Designing a nanobody against a bacterial response regulator

An arginine projects from a helix of the target, a response regulator from a Deltaproteobacteria bacterium, in a stretch rich in basic residues and leucines. The binder is a nanobody (VHH) that sits against this stretch. All structures here are computed, and each verdict on binding is drawn from those models rather than from an experiment.

Target sequence: MIHSLAMTGKLKWAFIIDKDEFVRLSLNKILNKYGFQVEEVEDFSQLEKRKKDVQGGIILADMEIDALERELPLLKKWSDRFVLMTPLVTDELNSRLRKIGIHHVIKKPVEPELLKRLIRKITLNGQAKSSSLSKKGASSRFDQKGGERT

Starting nanobody: QVQLQESGGGLVQAGGSLRLSCAASERISDDYIIGWFRQGPGKEREFAAAIDWAFGDQYYADSVKGRFTISRDNDKNTVYLQMNSLKPDDTAVYYCAAGEIDSLEELLSQGGYSYWGQGTQVTVSS

Backbone model:
Amino acid sequence: MIHSLAMTGKLKWAFIIDKDEFVRLSLNKILNKYGFQVEEVEDFSQLEKRKKDVQGGIILADMEIDALERELPLLKKWSDRFVLMTPLVTDELNSRLRKIGIHHVIKKPVEPELLKRLIRKITLNGQAKSSSLSKKGASSRFDQKGGERT
Amino acid sequence: QVQLQESGGGLVQAGGSLRLSCAASERISDDYIIGWFRQGPGKEREFAAAIDWAFGDQYYADSVKGRFTISRDNDKNTVYLQMNSLKPDDTAVYYCAAGEIDSLEELLSQGGYSYWGQGTQVTVSS
Repeated sequence: MIHSLAMTGKLKWAFIIDKDEFVRLSLNKILNKYGFQVEEVEDFSQLEKRKKDVQGGIILADMEIDALERELPLLKKWSDRFVLMTPLVTDELNSRLRKIGIHHVIKKPVEPELLKRLIRKITLNGQAKSSSLSKKGASSRFDQKGGERT
Repeated sequence: QVQLQESGGGLVQAGGSLRLSCAASERISDDYIIGWFRQGPGKEREFAAAIDWAFGDQYYADSVKGRFTISRDNDKNTVYLQMNSLKPDDTAVYYCAAGEIDSLEELLSQGGYSYWGQGTQVTVSS
């Protein structure tokens, strides 16, 4: 059971939404090194066509908060694997994002080691929900700060 | 190379409480999960609890859920396991372990952890 779930529950796909070609190239390299299959997409409609792959993956997006609010139904469906990339992270922004169902934020420029740790958190939390493990006190509101206690 | 030292084990009556500590010899990497495993008499070593050093996310085996609480103190390079409502079945050697864990299979298995303490005995009398 656990062996089988671990083999099937590992994140496989990463989807990038970012207008900046250099950012997409950098993320592609980082994510490929971590074993992801990477696809760059322009919007959520392309993700809707890939629902099964999204369920086995992670979404990294640089989007305006107004655009995120227009996509709330899809964001709620994928909230556990959606990561907002933004140049500025504040307690106020985190509070707003939490209200609309976004749990993960990472500051740009994306640091590879922080991204790796966030991916681990998303992976383990997803696998724990589908197994006999229980998760408690799990998510830090400050994903972008390694080592901080909550 | 980190070295782990457990402490806080001992003899306690059923229903009692005990707090285990796991001190690291140097700064624990933000890439590590720190876990507690236990091995009861005649049993295999089994997962009990773990904590993500960077984010503080906690994971528990069902057998200890609600009774054990794992926590960390980053400044002291130490992980704690608060054990409440102890039962005779909790009698075991408790091992602290650390490693770079990327899957549930690795989280739950001894092979996922690169560094191990020598263990501390917890005995729960009826």

Residues are numbered sequentially along each chain, not by an antibody scheme. The arginine is the target's Arg120, with Arg117 and Lys121 nearby and Leu124, Asn125, Gln127 and Leu133 further along. Every mutation is in the binder, and each variant is compared with the parent sequence, meaning the best design up to that point.

1. Q: How does the starting design respond to Asp52Tyr+Ser103Gln, in CDR2 and CDR3?

A: The variant ranks far higher and becomes the parent sequence. Asp52 forms a salt bridge with the target's Arg120, whereas Tyr52 lies against Arg117, Arg120 and Lys121 and hydrogen bonds to Arg120 and the Arg117 backbone. Ser103 only grazes the target, while the longer Gln103 hydrogen bonds to its Gln127. Arg120 also gains salt bridges from the binder's Asp31 and Asp102 and a backbone hydrogen bond from Ile101. A ring plausibly suits the long hydrocarbon stems of these basic residues, but the two mutations arrive together and neither can take the credit alone.

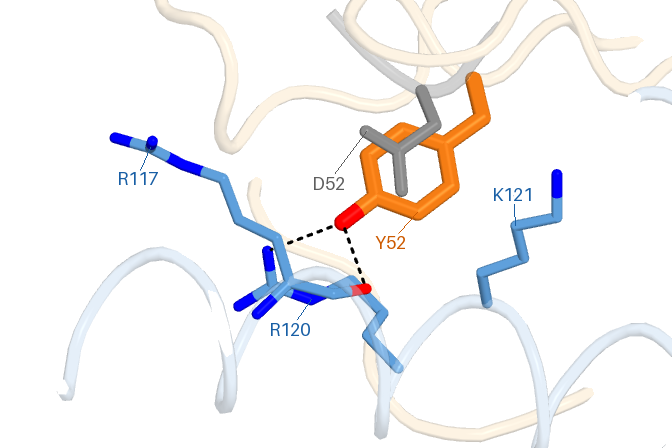
Asp52Tyr beside the target's Arg117, Arg120 and Lys121, with the old side chain gray, the new one orange and target residues blue. The close-ups each come from a single predicted structure, whose polar contacts are dashed; the description keeps to bonds found in a majority of the models.

2. Q: What happens with Tyr52Arg in CDR2?

A: It ranks far lower, and Tyr52 stays. The model cannot place this variant reliably, so its contacts are unknown. The tyrosine lies among the target's Arg117, Arg120 and Lys121, where another positive charge would probably be repelled.

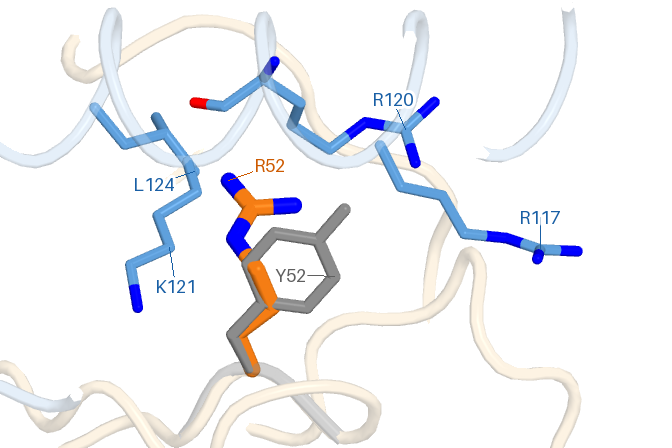
Tyr52Arg laid onto the parent's pose, with the target's Arg117, Arg120, Lys121 and Leu124.

3. Q: How does Asp30Gly+Leu107Pro, in CDR1 and CDR3, compare?

A: This pair ranks far below the parent sequence and is dropped. In the parent, Asp30 rests against the target's Arg117 and Leu107 brushes Leu124; the variant has no dependable binding position. Glycine loosens a backbone and proline restricts it, so either could disturb its loop.

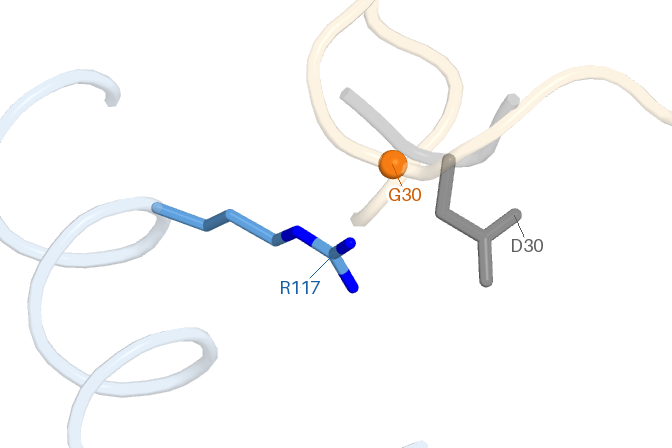
Asp30Gly with the target's Arg117.

4. Q: What does Gln103Glu do in CDR3?

A: The variant ranks higher, and Glu103 is carried forward. The hydrogen bond from Gln103 to the target's Gln127 disappears, leaving Glu103 in only faint contact with Leu124 and Gln127. The contacts do not explain the gain, though extra negative charge may suit so basic a surface.

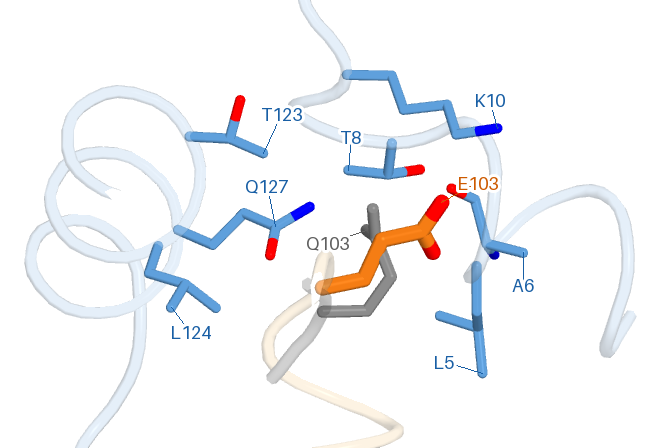
Gln103Glu with the target's Leu5, Ala6, Thr8, Lys10, Thr123, Leu124 and Gln127.

5. Q: Where does Asp102Trp, in CDR3, leave the design?

A: It ranks about level with the parent sequence, which keeps Asp102. The salt bridge to the target's Arg120 gives way to a large ring lying against His3, Leu5, Lys116, Ile119 and Arg120. The binder moves, and its Asp31 gains a salt bridge to Lys116 and packing against Arg117. Meanwhile the binder's Asp62 loses a hydrogen bond to Ser132, and its Leu104 loses its packing with Leu133. Gains and losses appear to cancel.

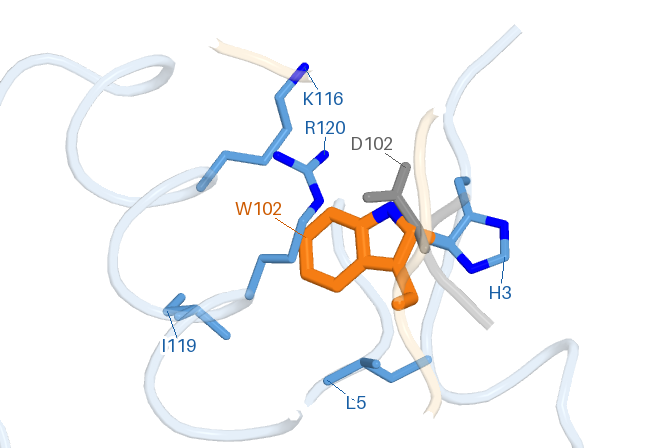
Asp102Trp with the target's His3, Leu5, Lys116, Ile119 and Arg120.

6. Q: What follows from Leu104Phe in CDR3?

A: The design ranks much lower, so Leu104 remains. The leucine nestles against the target's Gln127, Ala128 and Leu133 and makes a backbone hydrogen bond to Gln127. With phenylalanine, no trustworthy complex emerges. Both side chains are hydrophobic, which suggests that the flat, larger ring has an unsuitable shape.

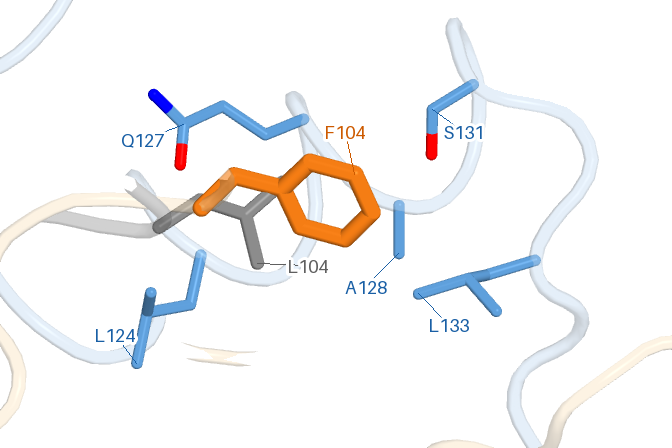
Leu104Phe with the target's Leu124, Gln127, Ala128, Ser131 and Leu133.

7. Q: How does Gln58Leu+Leu108Gly, in CDR2 and CDR3, fare?

A: It ranks far lower and is set aside. Gln58 lies against the target's Lys136, their backbones hydrogen bonded, while Leu58 merely skims that segment. Gly108 gives up nearly all of the leucine's contact with the target's Leu133. The binder resettles, gaining contacts from its Tyr52 to Leu124, Asp57 to Lys135 and Asp62 to Ser132. However, its Asp31 and Tyr52 lose their polar bonds to Arg120. Those losses may outweigh the gains, and either mutation could be responsible.

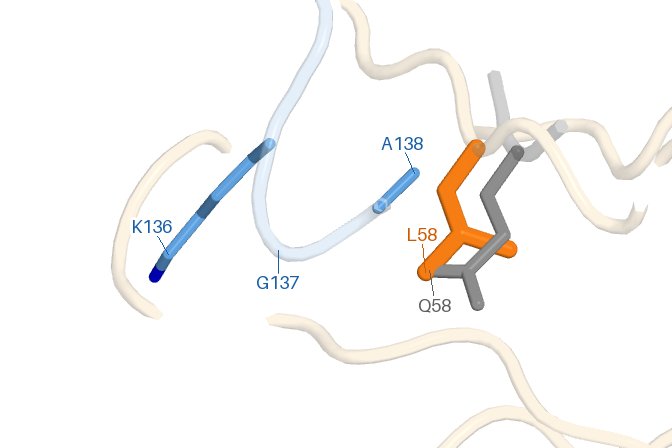
Gln58Leu with the target's Lys136, Gly137 and Ala138.

8. Q: What comes of Asp30Tyr+Glu103Asp, in CDR1 and CDR3?

A: The parent sequence ranks far higher than this variant and is retained. Asp30 contacts the target's Arg117 and Glu103 lightly touches Leu124 and Gln127, but the variant's placement is too uncertain to read. Trading a small acid for a ring is the bigger chemical change, although the shortening at position 103 cannot be cleared.

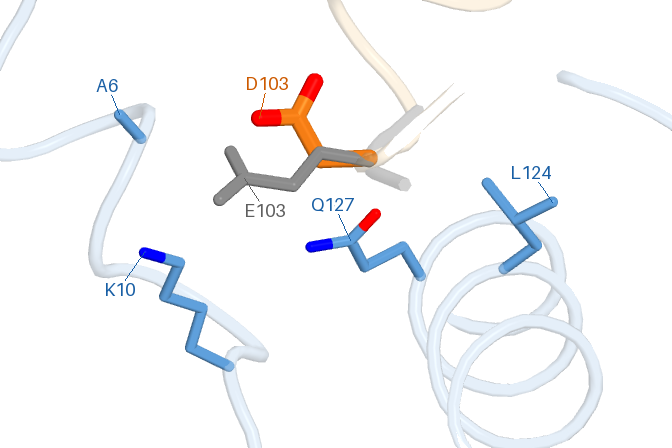
Glu103Asp laid onto the parent's pose, with the target's Ala6, Lys10, Leu124 and Gln127.

9. Q: What is the effect of Ala54Thr in CDR2?

A: The variant ranks lower, and Ala54 is kept. Neither residue makes a consistent contact with the target, and the binder's Asp57 even gains a salt bridge to Lys135. The contacts leave this result unexplained, though a branched side chain might sit less easily in the loop.

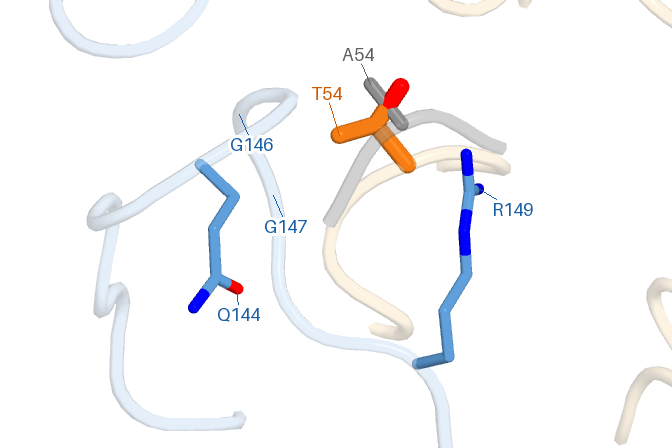
Ala54Thr with the target's Gln144, Gly146, Gly147 and Arg149.

10. Q: How does the design take Phe55Trp in CDR2?

A: It ranks far lower, leaving Phe55 in place. The phenylalanine covers the target's Leu118 and the flanking Arg117 and Lys121, whereas the tryptophan variant finds no convincing position. The larger ring system may not fit this patch.

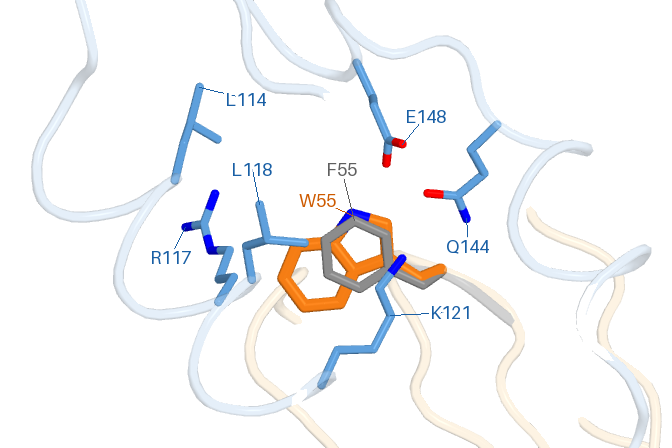
Phe55Trp laid onto the parent's pose, with the target's Leu114, Arg117, Leu118, Lys121, Gln144 and Glu148.

11. Q: What about Gly56Asn+Tyr59Lys, both in CDR2?

A: Together they rank much lower, and neither is kept. Gly56 has no regular target contact, but Tyr59 leans on the target's Leu124, Ala128 and Lys135 and hydrogen bonds to Asn125. The variant cannot be placed with confidence. Lysine removes the ring and brings positive charge to a basic surface, a likely cost, although the loop may also need the flexibility of glycine.

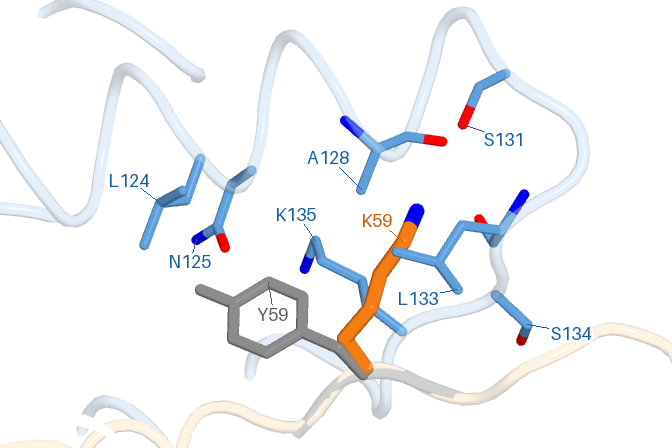
Tyr59Lys laid onto the parent's pose, with the target's Leu124, Asn125, Ala128, Ser131, Leu133, Ser134 and Lys135.

12. Q: What results from Ile33Val in CDR1?

A: The ranking is essentially unchanged, and the parent sequence keeps Ile33. Isoleucine sits against the target's Leu124, while valine, one carbon smaller, hardly reaches it as the binder adjusts its position. This contact seems to contribute little.

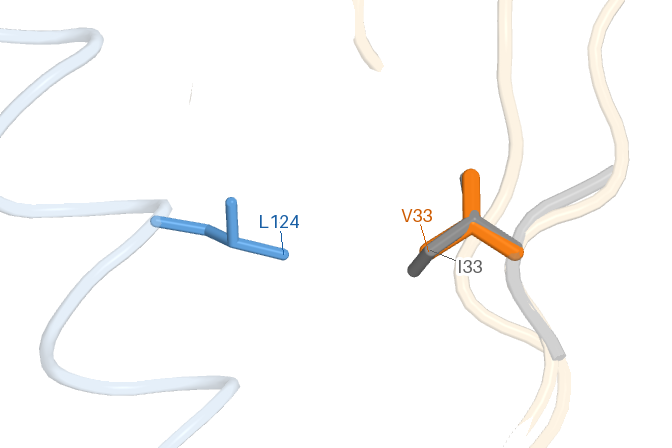
Ile33Val with the target's Leu124.

13. Q: How does Tyr52Asn, in CDR2, compare?

A: Asparagine ranks far lower, so tyrosine stays. Tyr52 spans the target's Arg117, Arg120 and Lys121 and hydrogen bonds to both arginines. In a displaced complex, Asn52 only grazes Lys121. Since both a neutral amide and arginine fall far short here, the ring's packing and the hydroxyl's reach probably matter.

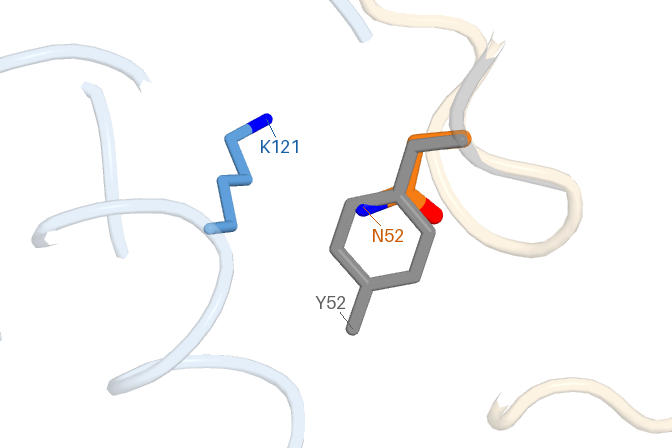
Tyr52Asn beside the target's Lys121, with the old binder laid onto the new pose.

14. Q: What does Asp102Ser+Leu107Gly do in CDR3?

A: The pair ranks far lower and is discarded. In the parent sequence, Asp102 forms a salt bridge with the target's Arg120 and Leu107 presses against Leu124. The variant yields no reliable arrangement. It removes a charge and a hydrophobic side chain at once, and their costs cannot be separated.

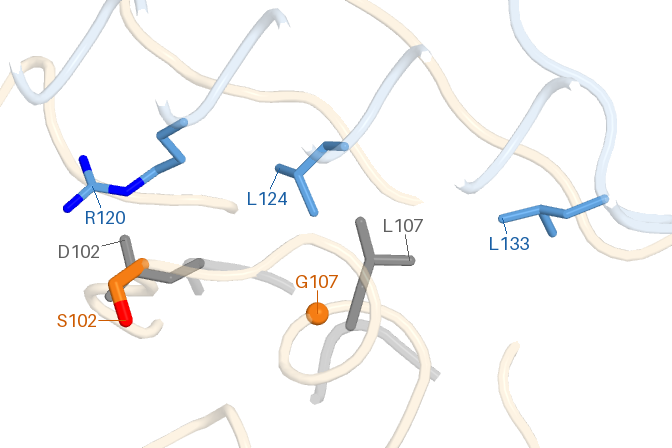
Asp102Ser+Leu107Gly laid onto the parent's pose, with the target's Arg120, Leu124 and Leu133.

15. Q: What happens with Asp30Trp in CDR1?

A: This variant ranks far below the parent sequence, and Asp30 remains. The aspartate rests against the target's Arg117, while tryptophan leaves the binding position unresolved. Together with the earlier pair containing Asp30Tyr, this suggests that large rings are poorly tolerated here.

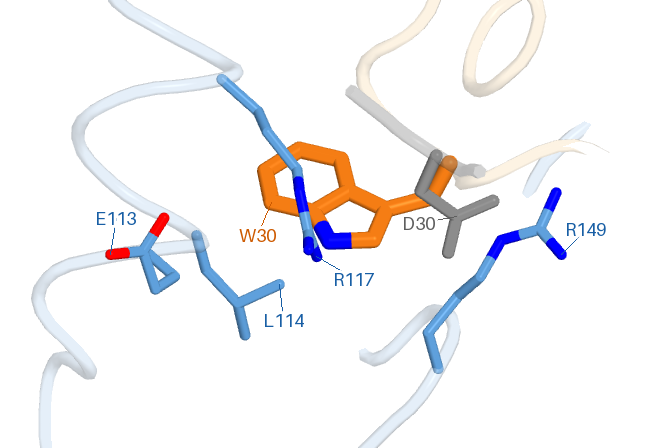
Asp30Trp laid onto the parent's pose, with the target's Glu113, Leu114, Arg117 and Arg149.

16. Q: How does Asp102Tyr fare in CDR3?

A: It ranks lower and is not adopted. Tyr102 exchanges the salt bridge to the target's Arg120 for packing against His3, Leu5 and Arg120. The binder shifts, its Glu100 also losing a salt bridge to Arg120 and its Asp62 a hydrogen bond to Ser132. Tyrosine covers less of the target than tryptophan does here, perhaps too little to repay the lost charge pairing.

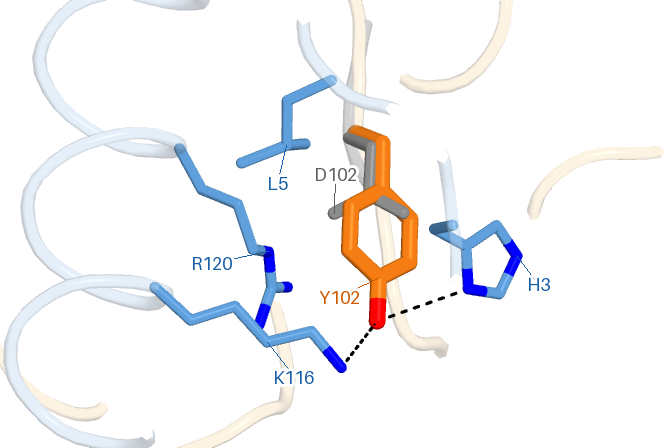
Asp102Tyr with the target's His3, Leu5, Lys116 and Arg120, the old binder laid onto the new pose.

17. Q: What is the effect of Asp30Asn in CDR1?

A: The two sequences rank about the same, and Asp30 is retained. Asn30 keeps the contact with the target's Arg117, although the binder moves and its Asp62 loses the hydrogen bond to Ser132. Size and shape appear to count for more than charge at this position.

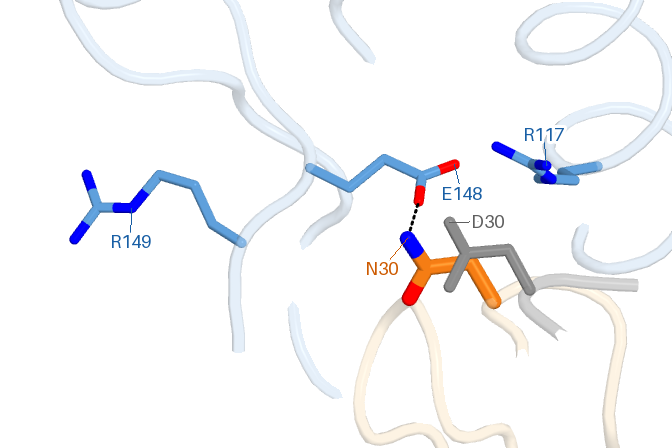
Asp30Asn with the target's Arg117, Glu148 and Arg149.

18. Q: What follows from Ile101Pro in CDR3?

A: The variant ranks higher and becomes the parent sequence. Proline preserves the backbone hydrogen bond that isoleucine makes to the target's Arg120. As the binder repositions, its Asp31 loses the salt bridge to Arg120 and its Ile33 stops packing against Leu124. These contacts do not account for the gain; proline may help by holding the loop in a suitable shape.

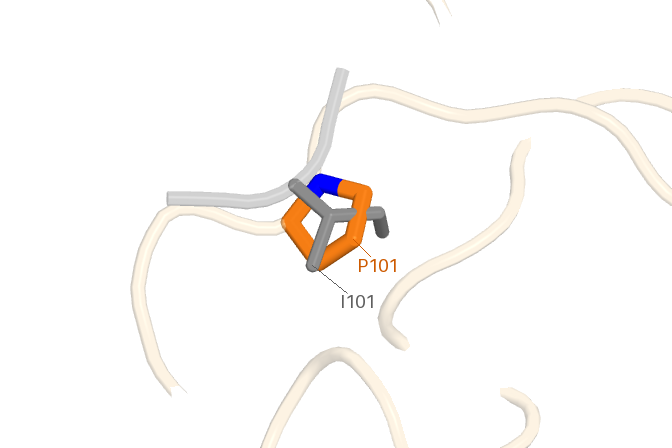
Ile101Pro with the old binder laid onto the new pose and no target residue near enough to draw.

The best design overall carries Asp52Tyr+Ile101Pro+Ser103Glu. It ranks far higher than the starting nanobody, and its interface is predicted with confidence.

Final nanobody: QVQLQESGGGLVQAGGSLRLSCAASERISDDYIIGWFRQGPGKEREFAAAIYWAFGDQYYADSVKGRFTISRDNDKNTVYLQMNSLKPDDTAVYYCAAGEPDELEELLSQGGYSYWGQGTQVTVSS

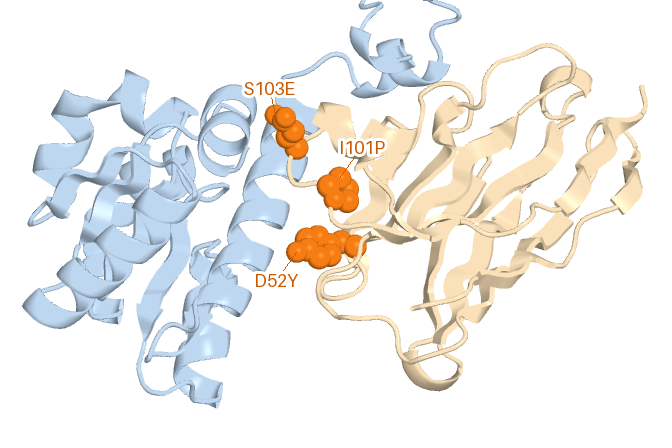
The whole final complex, with the target pale blue, the binder pale orange and side chains that differ from the start as orange spheres.

What the target wants from a binder

The predictions favor aromatic packing and acidic partners along the target's basic helix. The binder's Tyr52 and Phe55 cover the stems of Arg117 and Lys121, with Phe55 also reaching Leu118. The binder's Asp31 pairs with Arg117, its Asp57 with Lys121, and its Glu100 and Asp102 with Arg120, which also receives backbone hydrogen bonds from Asp31 and Pro101. Further along, the binder's Tyr59 meets Leu124 and hydrogen bonds to Asn125, while its leucines at 104, 107 and 108 cover Leu124, Ala128 and Leu133.

The models also prefer proline to isoleucine at binder position 101 and glutamate to glutamine at 103, for reasons the contacts leave open. They accept asparagine at 30, valine at 33 and tryptophan at 102 without gain. They disfavor arginine or asparagine at 52, larger side chains at 30, 54, 55 and 104, and tyrosine at 102. Replacing Tyr59, Leu107 or Leu108 also looks risky, though that evidence comes only from paired mutations.